A proline in a loop, flanked by an asparagine and a cysteine, was the landmark of this site on Aste57867_19353, a protein from the Saprolegniaceae. Nearby, a helix offered a methionine, a leucine and two arginines before running into a polar loop. The binder was a nanobody. All structures and outcomes here were computed, so every statement about binding is a prediction rather than a measurement.

Target sequence, possibly one domain of the protein: MKRAEAIEYFQGRCARNPCDEDALHNLSVLYKSMGDMDQYQRYARMALLSNRGTHEHANELGLALMAQGKFDQAADQFQSALAANPSYGPSHMNLSALKARRGLYREALTHAEDALKCMPEDVPALRNMGKILDMLGRTQDAVAVNKRALALAPTDAALAHKISLQSVSRGENAQAHAHYDQYRRILGKKVDLKI

Starting nanobody: ELQLVESGGGLVQAGGSLTVSCAASGFTFSSNPTGWSRQAPGKERELVAMIGKDGLTAYADTVEGRFTISRDNAKNTLYLQMNSLKPEDTAMYYCVASVLRPGSKRGERDVYWGQGTQVTVSG

The two are predicted to dock like this:
Amino acid sequence: MKRAEAIEYFQGRCARNPCDEDALHNLSVLYKSMGDMDQYQRYARMALLSNRGTHEHANELGLALMAQGKFDQAADQFQSALAANPSYGPSHMNLSALKARRGLYREALTHAEDALKCMPEDVPALRNMGKILDMLGRTQDAVAVNKRALALAPTDAALAHKISLQSVSRGENAQAHAHYDQYRRILGKKVDLKI
Amino acid sequence: ELQLVESGGGLVQAGGSLTVSCAASGFTFSSNPTGWSRQAPGKERELVAMIGKDGLTAYADTVEGRFTISRDNAKNTLYLQMNSLKPEDTAMYYCVASVLRPGSKRGERDVYWGQGTQVTVSG
Repeated sequence: MKRAEAIEYFQGRCARNPCDEDALHNLSVLYKSMGDMDQYQRYARMALLSNRGTHEHANELGLALMAQGKFDQAADQFQSALAANPSYGPSHMNLSALKARRGLYREALTHAEDALKCMPEDVPALRNMGKILDMLGRTQDAVAVNKRALALAPTDAALAHKISLQSVSRGENAQAHAHYDQYRRILGKKVDLKI
Repeated sequence: ELQLVESGGGLVQAGGSLTVSCAASGFTFSSNPTGWSRQAPGKERELVAMIGKDGLTAYADTVEGRFTISRDNAKNTLYLQMNSLKPEDTAMYYCVASVLRPGSKRGERDVYWGQGTQVTVSG
């Protein structure tokens, strides 16, 4: 189904029931995929208001607000999601990333740990944890989580490159070369590594 | 019996203001998501404004900044204050509520509509 046809379909459902939670949610997702962050935020808010609004809807509104740079409002929504469901991994991860952007790395680490308890194989959560651990000076632990993320997403050139650089800084030349070679293969070009 | 009765529609000059209201019986606005939709001639109904049970509001982009939804819980009445009206705001305005079905164990809801109140904006 083309995106325009899908929008028209869900708009029709909302005309018949303006509190159609499923239609409102799907509209928010469609506008997100189009890069229309204003409509994404409006439909995410309407889905939350439908009174079947869940911690998932609060999290989605938080993501929409974060895409608009409204970071305080986004944090409020992620916290509201966690008030409704304290074990909701996506909101822990998102709140962790937001706190890390503000330099609050100890708080960010607590939420990153909770996110990974809920979502142990979520690549974005693992990459977020790796960044936080690096900023805290725990590079050995950051390499471990980045390697796990790379195993789950073996075509992620940024992860392979990151691990190679970390391995150089630790004097682990064989690991540095192996991951740099993987990085090169993903990019499909030759790049010299200076050790 | 569940009923929604709108009032306050009429003819208004462009740039003017108007408030429409909706009285409910058989359920409470404060416990259910409610809102206003409108239907212009030849068009489908569109959601204009929504208010949740916690008082959070949402608006269509075409009316945000000009329209305000509110409710008076003591009177069980929903309001839409419309400012800076434009000819394209001409429509039948409907009160709508999503009310929890009696005895529902799965949280099922039914949609109730008022009969509407006409708002006509002349240029």

Residues are numbered sequentially along each chain, not by an antibody scheme. At the start, the binder's L47, V96 and W113 gathered around that proline, target P18, while binder M50 lay against target M46, L49 and S50. Binder E64 formed a salt bridge with target R42. Each trial made one or two replacements in the working design, the best nanobody up to that point.

Trial 1, V96Y in CDR3, was predicted to improve binding greatly. The valine had touched only target P18, whereas the tyrosine reached both P18 and C19. Binder E44 also gained contact with target A15, and binder L56 with target R45. A broad aromatic ring probably covered this loop better than a short, branched side chain could. V96Y entered the working design.

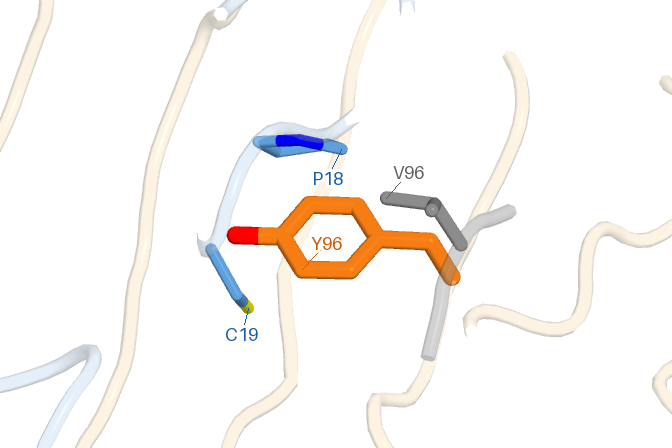
V96Y beside target P18 and C19, with the old side chain in gray, the new one in orange and target residues in blue. Here and below, any dashes link polar atoms that lie close in one sampled model; the text follows the consensus of the predictions, so the two can differ.

Trial 2 combined P33Y in CDR1 with Y96F and ranked far worse. Binder P33 had rested on target S50; the tyrosine spread across target L49 through R52 and hydrogen-bonded to the R52 backbone. Binder K53 also met R52, and F96 kept target P18 and C19. These added contacts did not explain the decline, and neither replacement was kept.

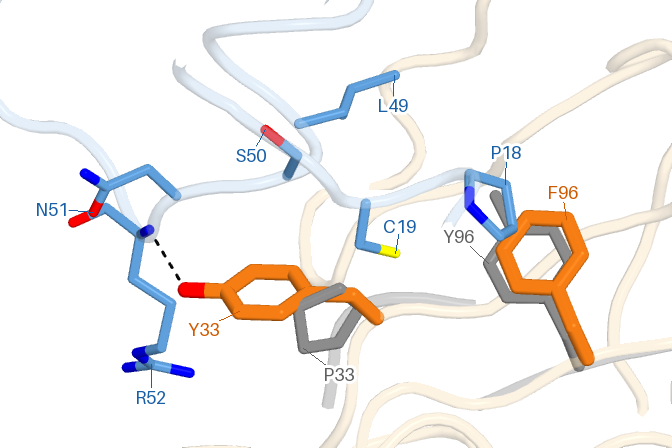
P33Y and Y96F with target P18, C19 and L49 through R52.

In trial 3, K53R in CDR2 together with Y96V was predicted to be strongly deleterious. Binder K53 had made no lasting contact, and the variant could not be placed reliably on the target. Giving up the ring against target P18 and C19 was a likely cause, given trial 1, although the arginine's share was unknown. The pair was dropped.

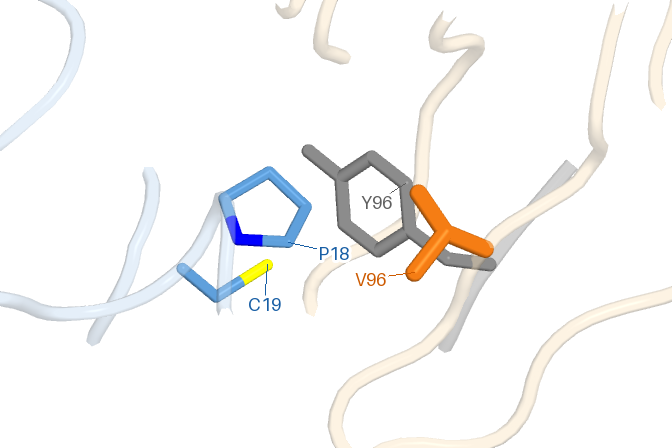
Y96V beside target P18 and C19.

Trial 4, L56V in CDR2, was predicted to impair binding. Leucine had spanned target R45 and L49, but the shorter valine reached only L49, and binder A58 lost its contact with target M46. Looser packing along the helix, with nothing gained in return, may have been the cost. Leucine stayed.

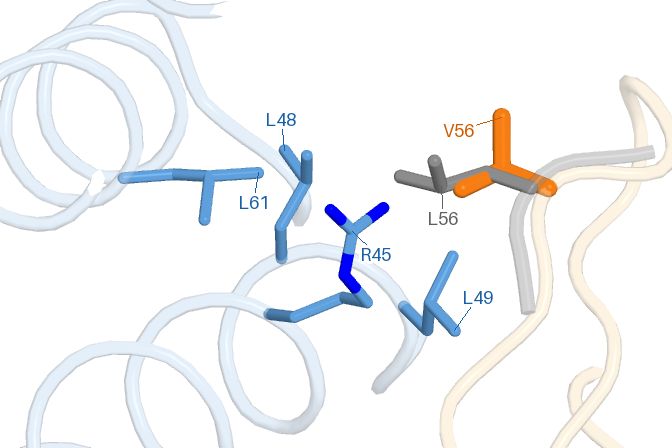
L56V near target R45, L48, L49 and L61.

Pairing L56I with Y96V in trial 5 gave a design that ranked far worse and was discarded. No dependable pose showed whether isoleucine could take over leucine's contacts with target R45 and L49. The return to valine at binder position 96 was again suspect, but isoleucine, which branches closer to the backbone than leucine, could have contributed.

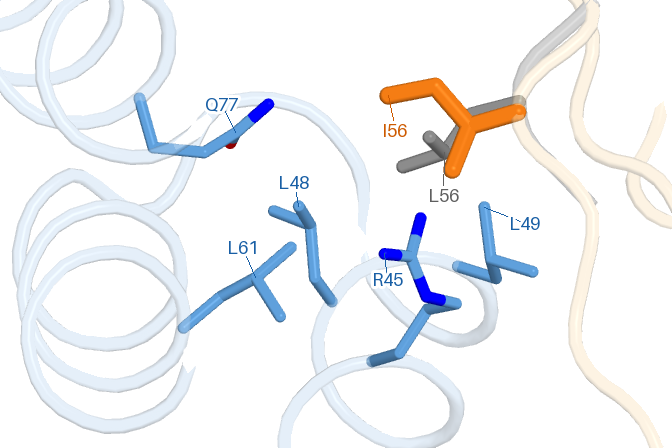
L56I near target R45, L48, L49, L61 and Q77.

Trial 6, S31G in CDR1, was predicted to be neutral. Neither serine nor glycine made steady contact with the target, so removing the side chain apparently cost the interface nothing. The working design kept S31.

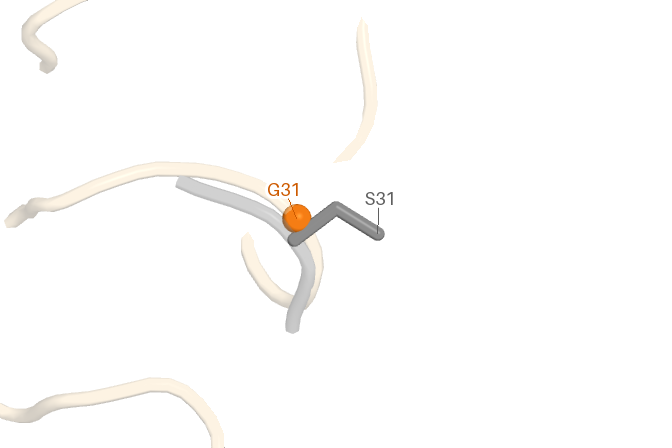
S31G, with no target residue close enough to be drawn.

Trial 7 joined P33N to M50L in CDR2 and was predicted to impair binding severely. Binder P33 had touched target S50, and binder M50 had covered target M46 and L49; the variant had no trustworthy pose. Proline restrains a backbone and unbranched methionine adapts to uneven surfaces, so either loss might have mattered. Both original residues remained.

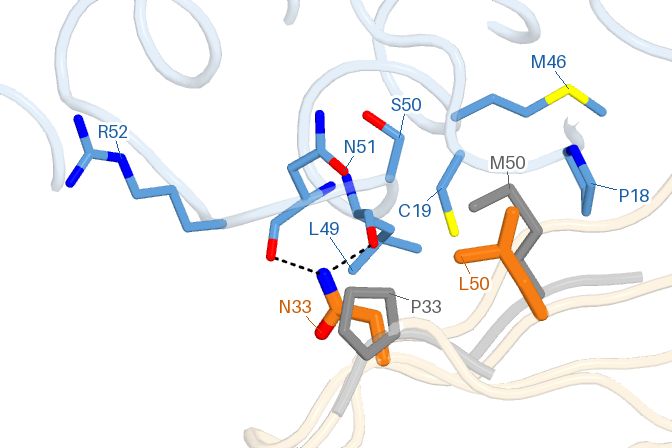
P33N and M50L with target P18, C19, M46 and L49 through R52.

In trial 8, L56Y with R109Y in CDR3 was predicted to be beneficial. Y56 only grazed target L49, giving up leucine's packing there and on target R45. Y109, however, lay against target N51, whereas the arginine had found no steady partner. Binder S98 gained a backbone hydrogen bond to N51, binder P33 reached target C19, and binder E64 packed against target R42. A flat ring may have suited the planar amide of N51, but this trial alone could not divide the credit. Both replacements were carried forward.

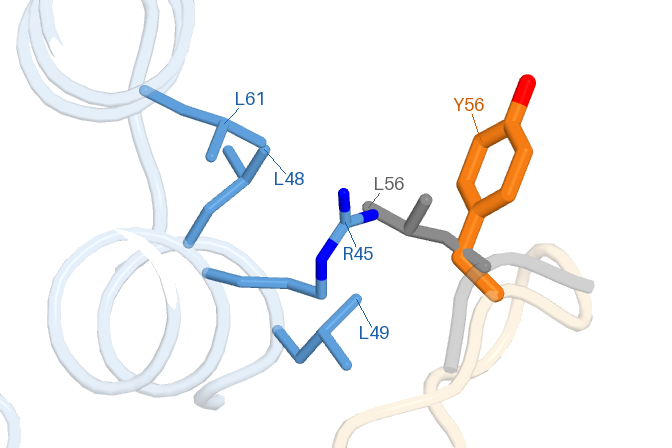
L56Y near target R45, L48, L49 and L61.

Trial 9, S98Y in CDR3, ranked far worse than this new working design. The serine had touched target C19 and hydrogen-bonded to target N51 through both backbone and side chain. Tyrosine kept the C19 contact but lost the hydrogen bonding. Although both residues carry a hydroxyl, tyrosine probably held it too far out to serve the same partner. S98 was retained.

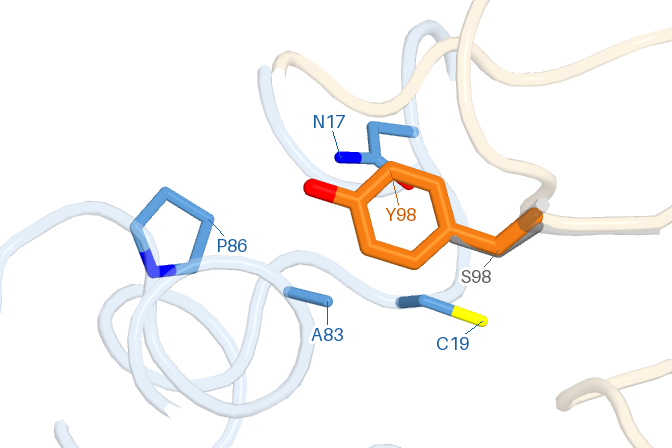
S98Y with target N17, C19, A83 and P86, the old binder laid onto the new pose.

Y56F and Y109R, made together in trial 10, were predicted to be deleterious. F56 packed widely, on target R45, L48, L49 and L61. Binder T57 gained a backbone hydrogen bond to target R45, and binder Y96 regained target C19. Yet R109 left target N51, and the backbone bond from binder S98 to N51 disappeared. The losses at the polar loop seemed to outweigh the gains elsewhere, and the pair was set aside.

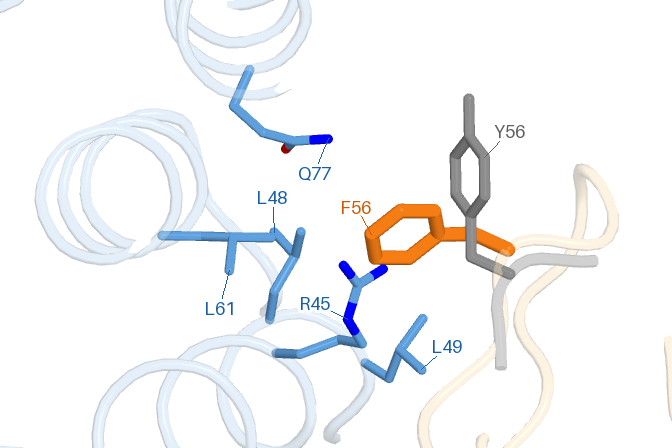
Y56F near target R45, L48, L49, L61 and Q77.

Trial 11 made two CDR2 replacements, K53R and A58L, and ranked far worse. The arginine found target R52, and the leucine added target L49 to alanine's contacts with R45 and M46. Elsewhere, binder P33, E44 and L47 lost target C19, A15 and P18, respectively. Extra bulk may have shifted the nanobody away from the proline loop, though neither replacement was tested alone. Neither was kept.

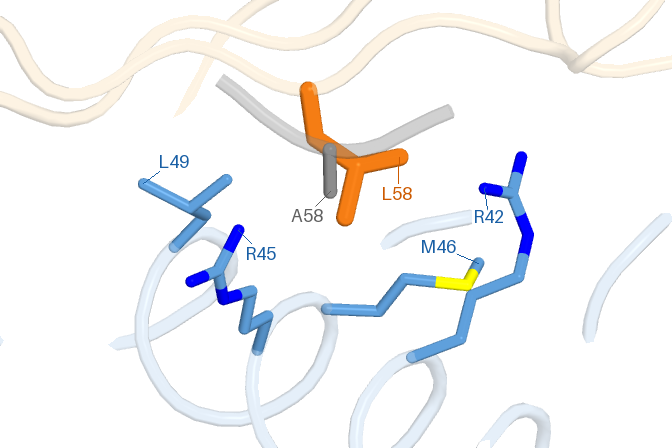
A58L beside target R42, R45, M46 and L49.

Y56F alone, in trial 12, was predicted to leave binding about the same. The phenylalanine merely brushed target L49 and Q77, much as tyrosine had brushed L49, so the hydroxyl appeared dispensable. This pointed to Y109R as the main liability in trial 10 and, by inference, to Y109 as the useful part of trial 8. Y56 stayed.

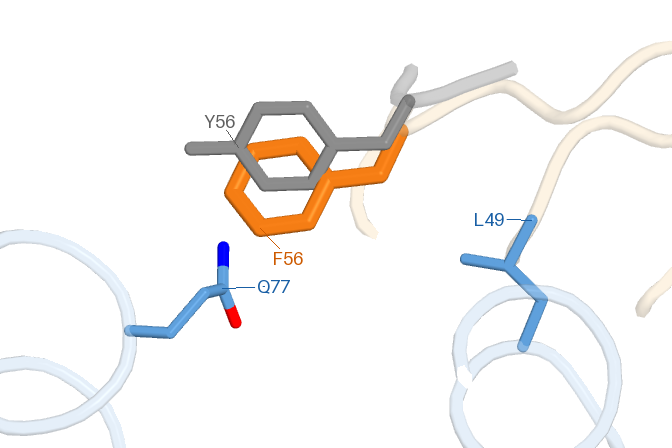
Y56F beside target L49 and Q77.

Trial 13 coupled P33N with E108Y in CDR3 and was predicted to be highly deleterious. Binder P33 had nestled against target C19, S50 and N51, while binder E108 had only skimmed target R52. With no credible pose, the new contacts could not be read, and the variant was dropped. It echoed trials 2 and 7, although each loss of this proline came with a second replacement.

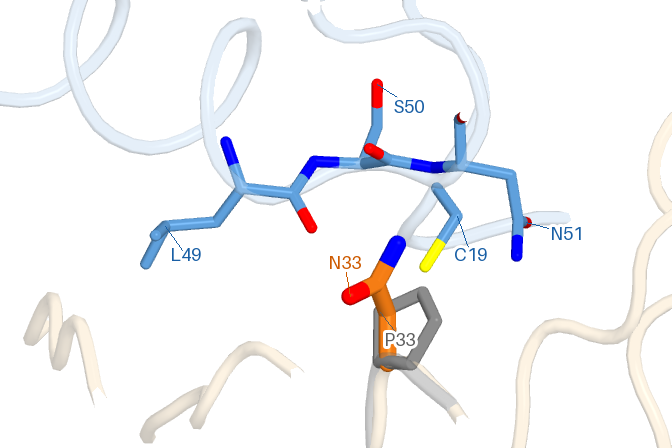
P33N with target C19, L49, S50 and N51, the variant laid onto the earlier design's pose.

Trial 14, Y96F, ranked about level with the working design, which kept its tyrosine. Y96 had been touching target P18; phenylalanine touched P18 and C19, while binder L47 slipped off P18. The ring therefore seemed to matter more than the hydroxyl. That made P33Y the likelier cause of the decline in trial 2, although the surrounding design had since changed.

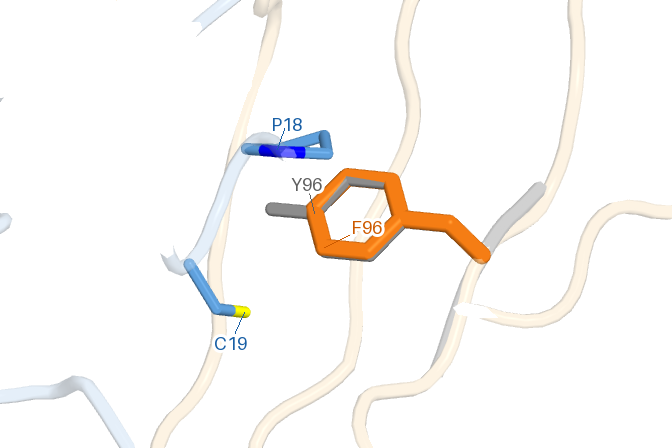
Y96F beside target P18 and C19.

In trial 15, the CDR2 replacements G52S and T57S were predicted to impair binding. S52 packed against target L49, which glycine had scarcely reached, and binder Y56 also settled onto L49. S57, like the threonine, stayed at the fringe of target R45 and L49. However, binder L47 lost target P18, and binder S98 lost its backbone bond to target N51. Closer contact with the helix again seemed a poor trade for contacts on the loops. The pair was not kept.

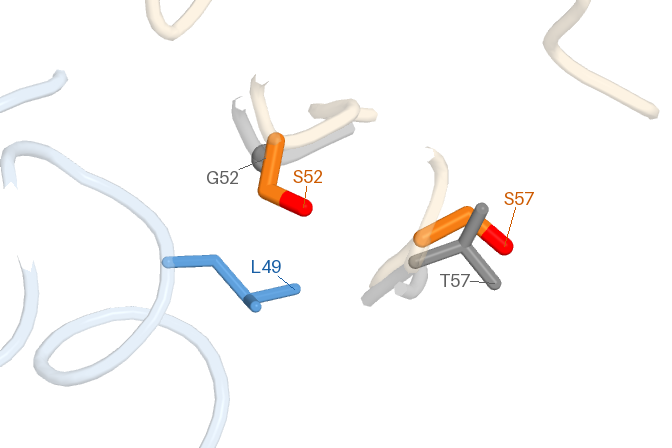
G52S and T57S beside target L49.

Trial 16, G52W with Y109Q, ranked far worse and was not adopted. The variant had no reliable placement, so contacts could not explain the result. Tryptophan may have been too large for the space near target L49, glutamine may have failed to replace the ring on target N51, or both.

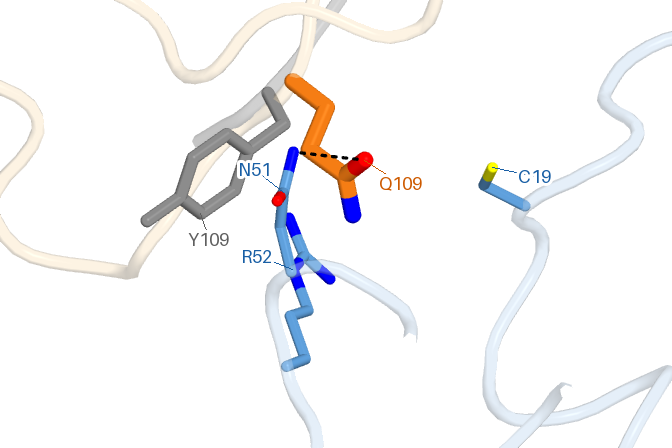
Y109Q near target C19, N51 and R52.

The best design overall came from trial 8 and carried L56Y, V96Y and R109Y. It ranked far better than the starting nanobody, and its interface was predicted with moderate confidence.

Final nanobody: ELQLVESGGGLVQAGGSLTVSCAASGFTFSSNPTGWSRQAPGKERELVAMIGKDGYTAYADTVEGRFTISRDNAKNTLYLQMNSLKPEDTAMYYCYASVLRPGSKRGEYDVYWGQGTQVTVSG

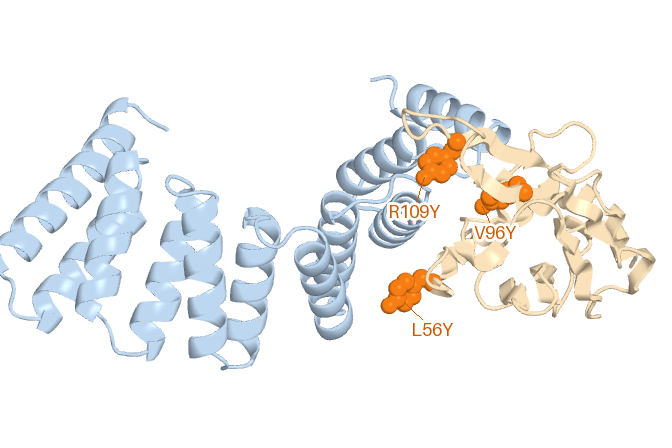
The whole final complex, with the target in pale blue, the binder in pale orange and the side chains that differ from the start as orange spheres.

For this target, the predictions favored a binder that held both loops at once. Around target P18, that meant an aromatic ring at binder position 96, either tyrosine or phenylalanine, alongside the hydrophobic framework residues L47 and W113. At target N51, they favored a small hydrogen-bonding serine at binder position 98 and, on less direct evidence, tyrosine at 109 and proline at 33. Along the helix, the best model kept binder M50 and the small A58 against target M46, with acidic binder E64 paired to target R42, though none of these was tested alone.

Binder position 56 accepted either tyrosine or phenylalanine, and position 31 tolerated glycine. The predictions disfavored valine at 96 or 56 and tyrosine at 98, as well as the pairs that removed P33 or enlarged G52 or A58. Added contacts near target L49 did not rank better when they came at the expense of those on target P18 or N51.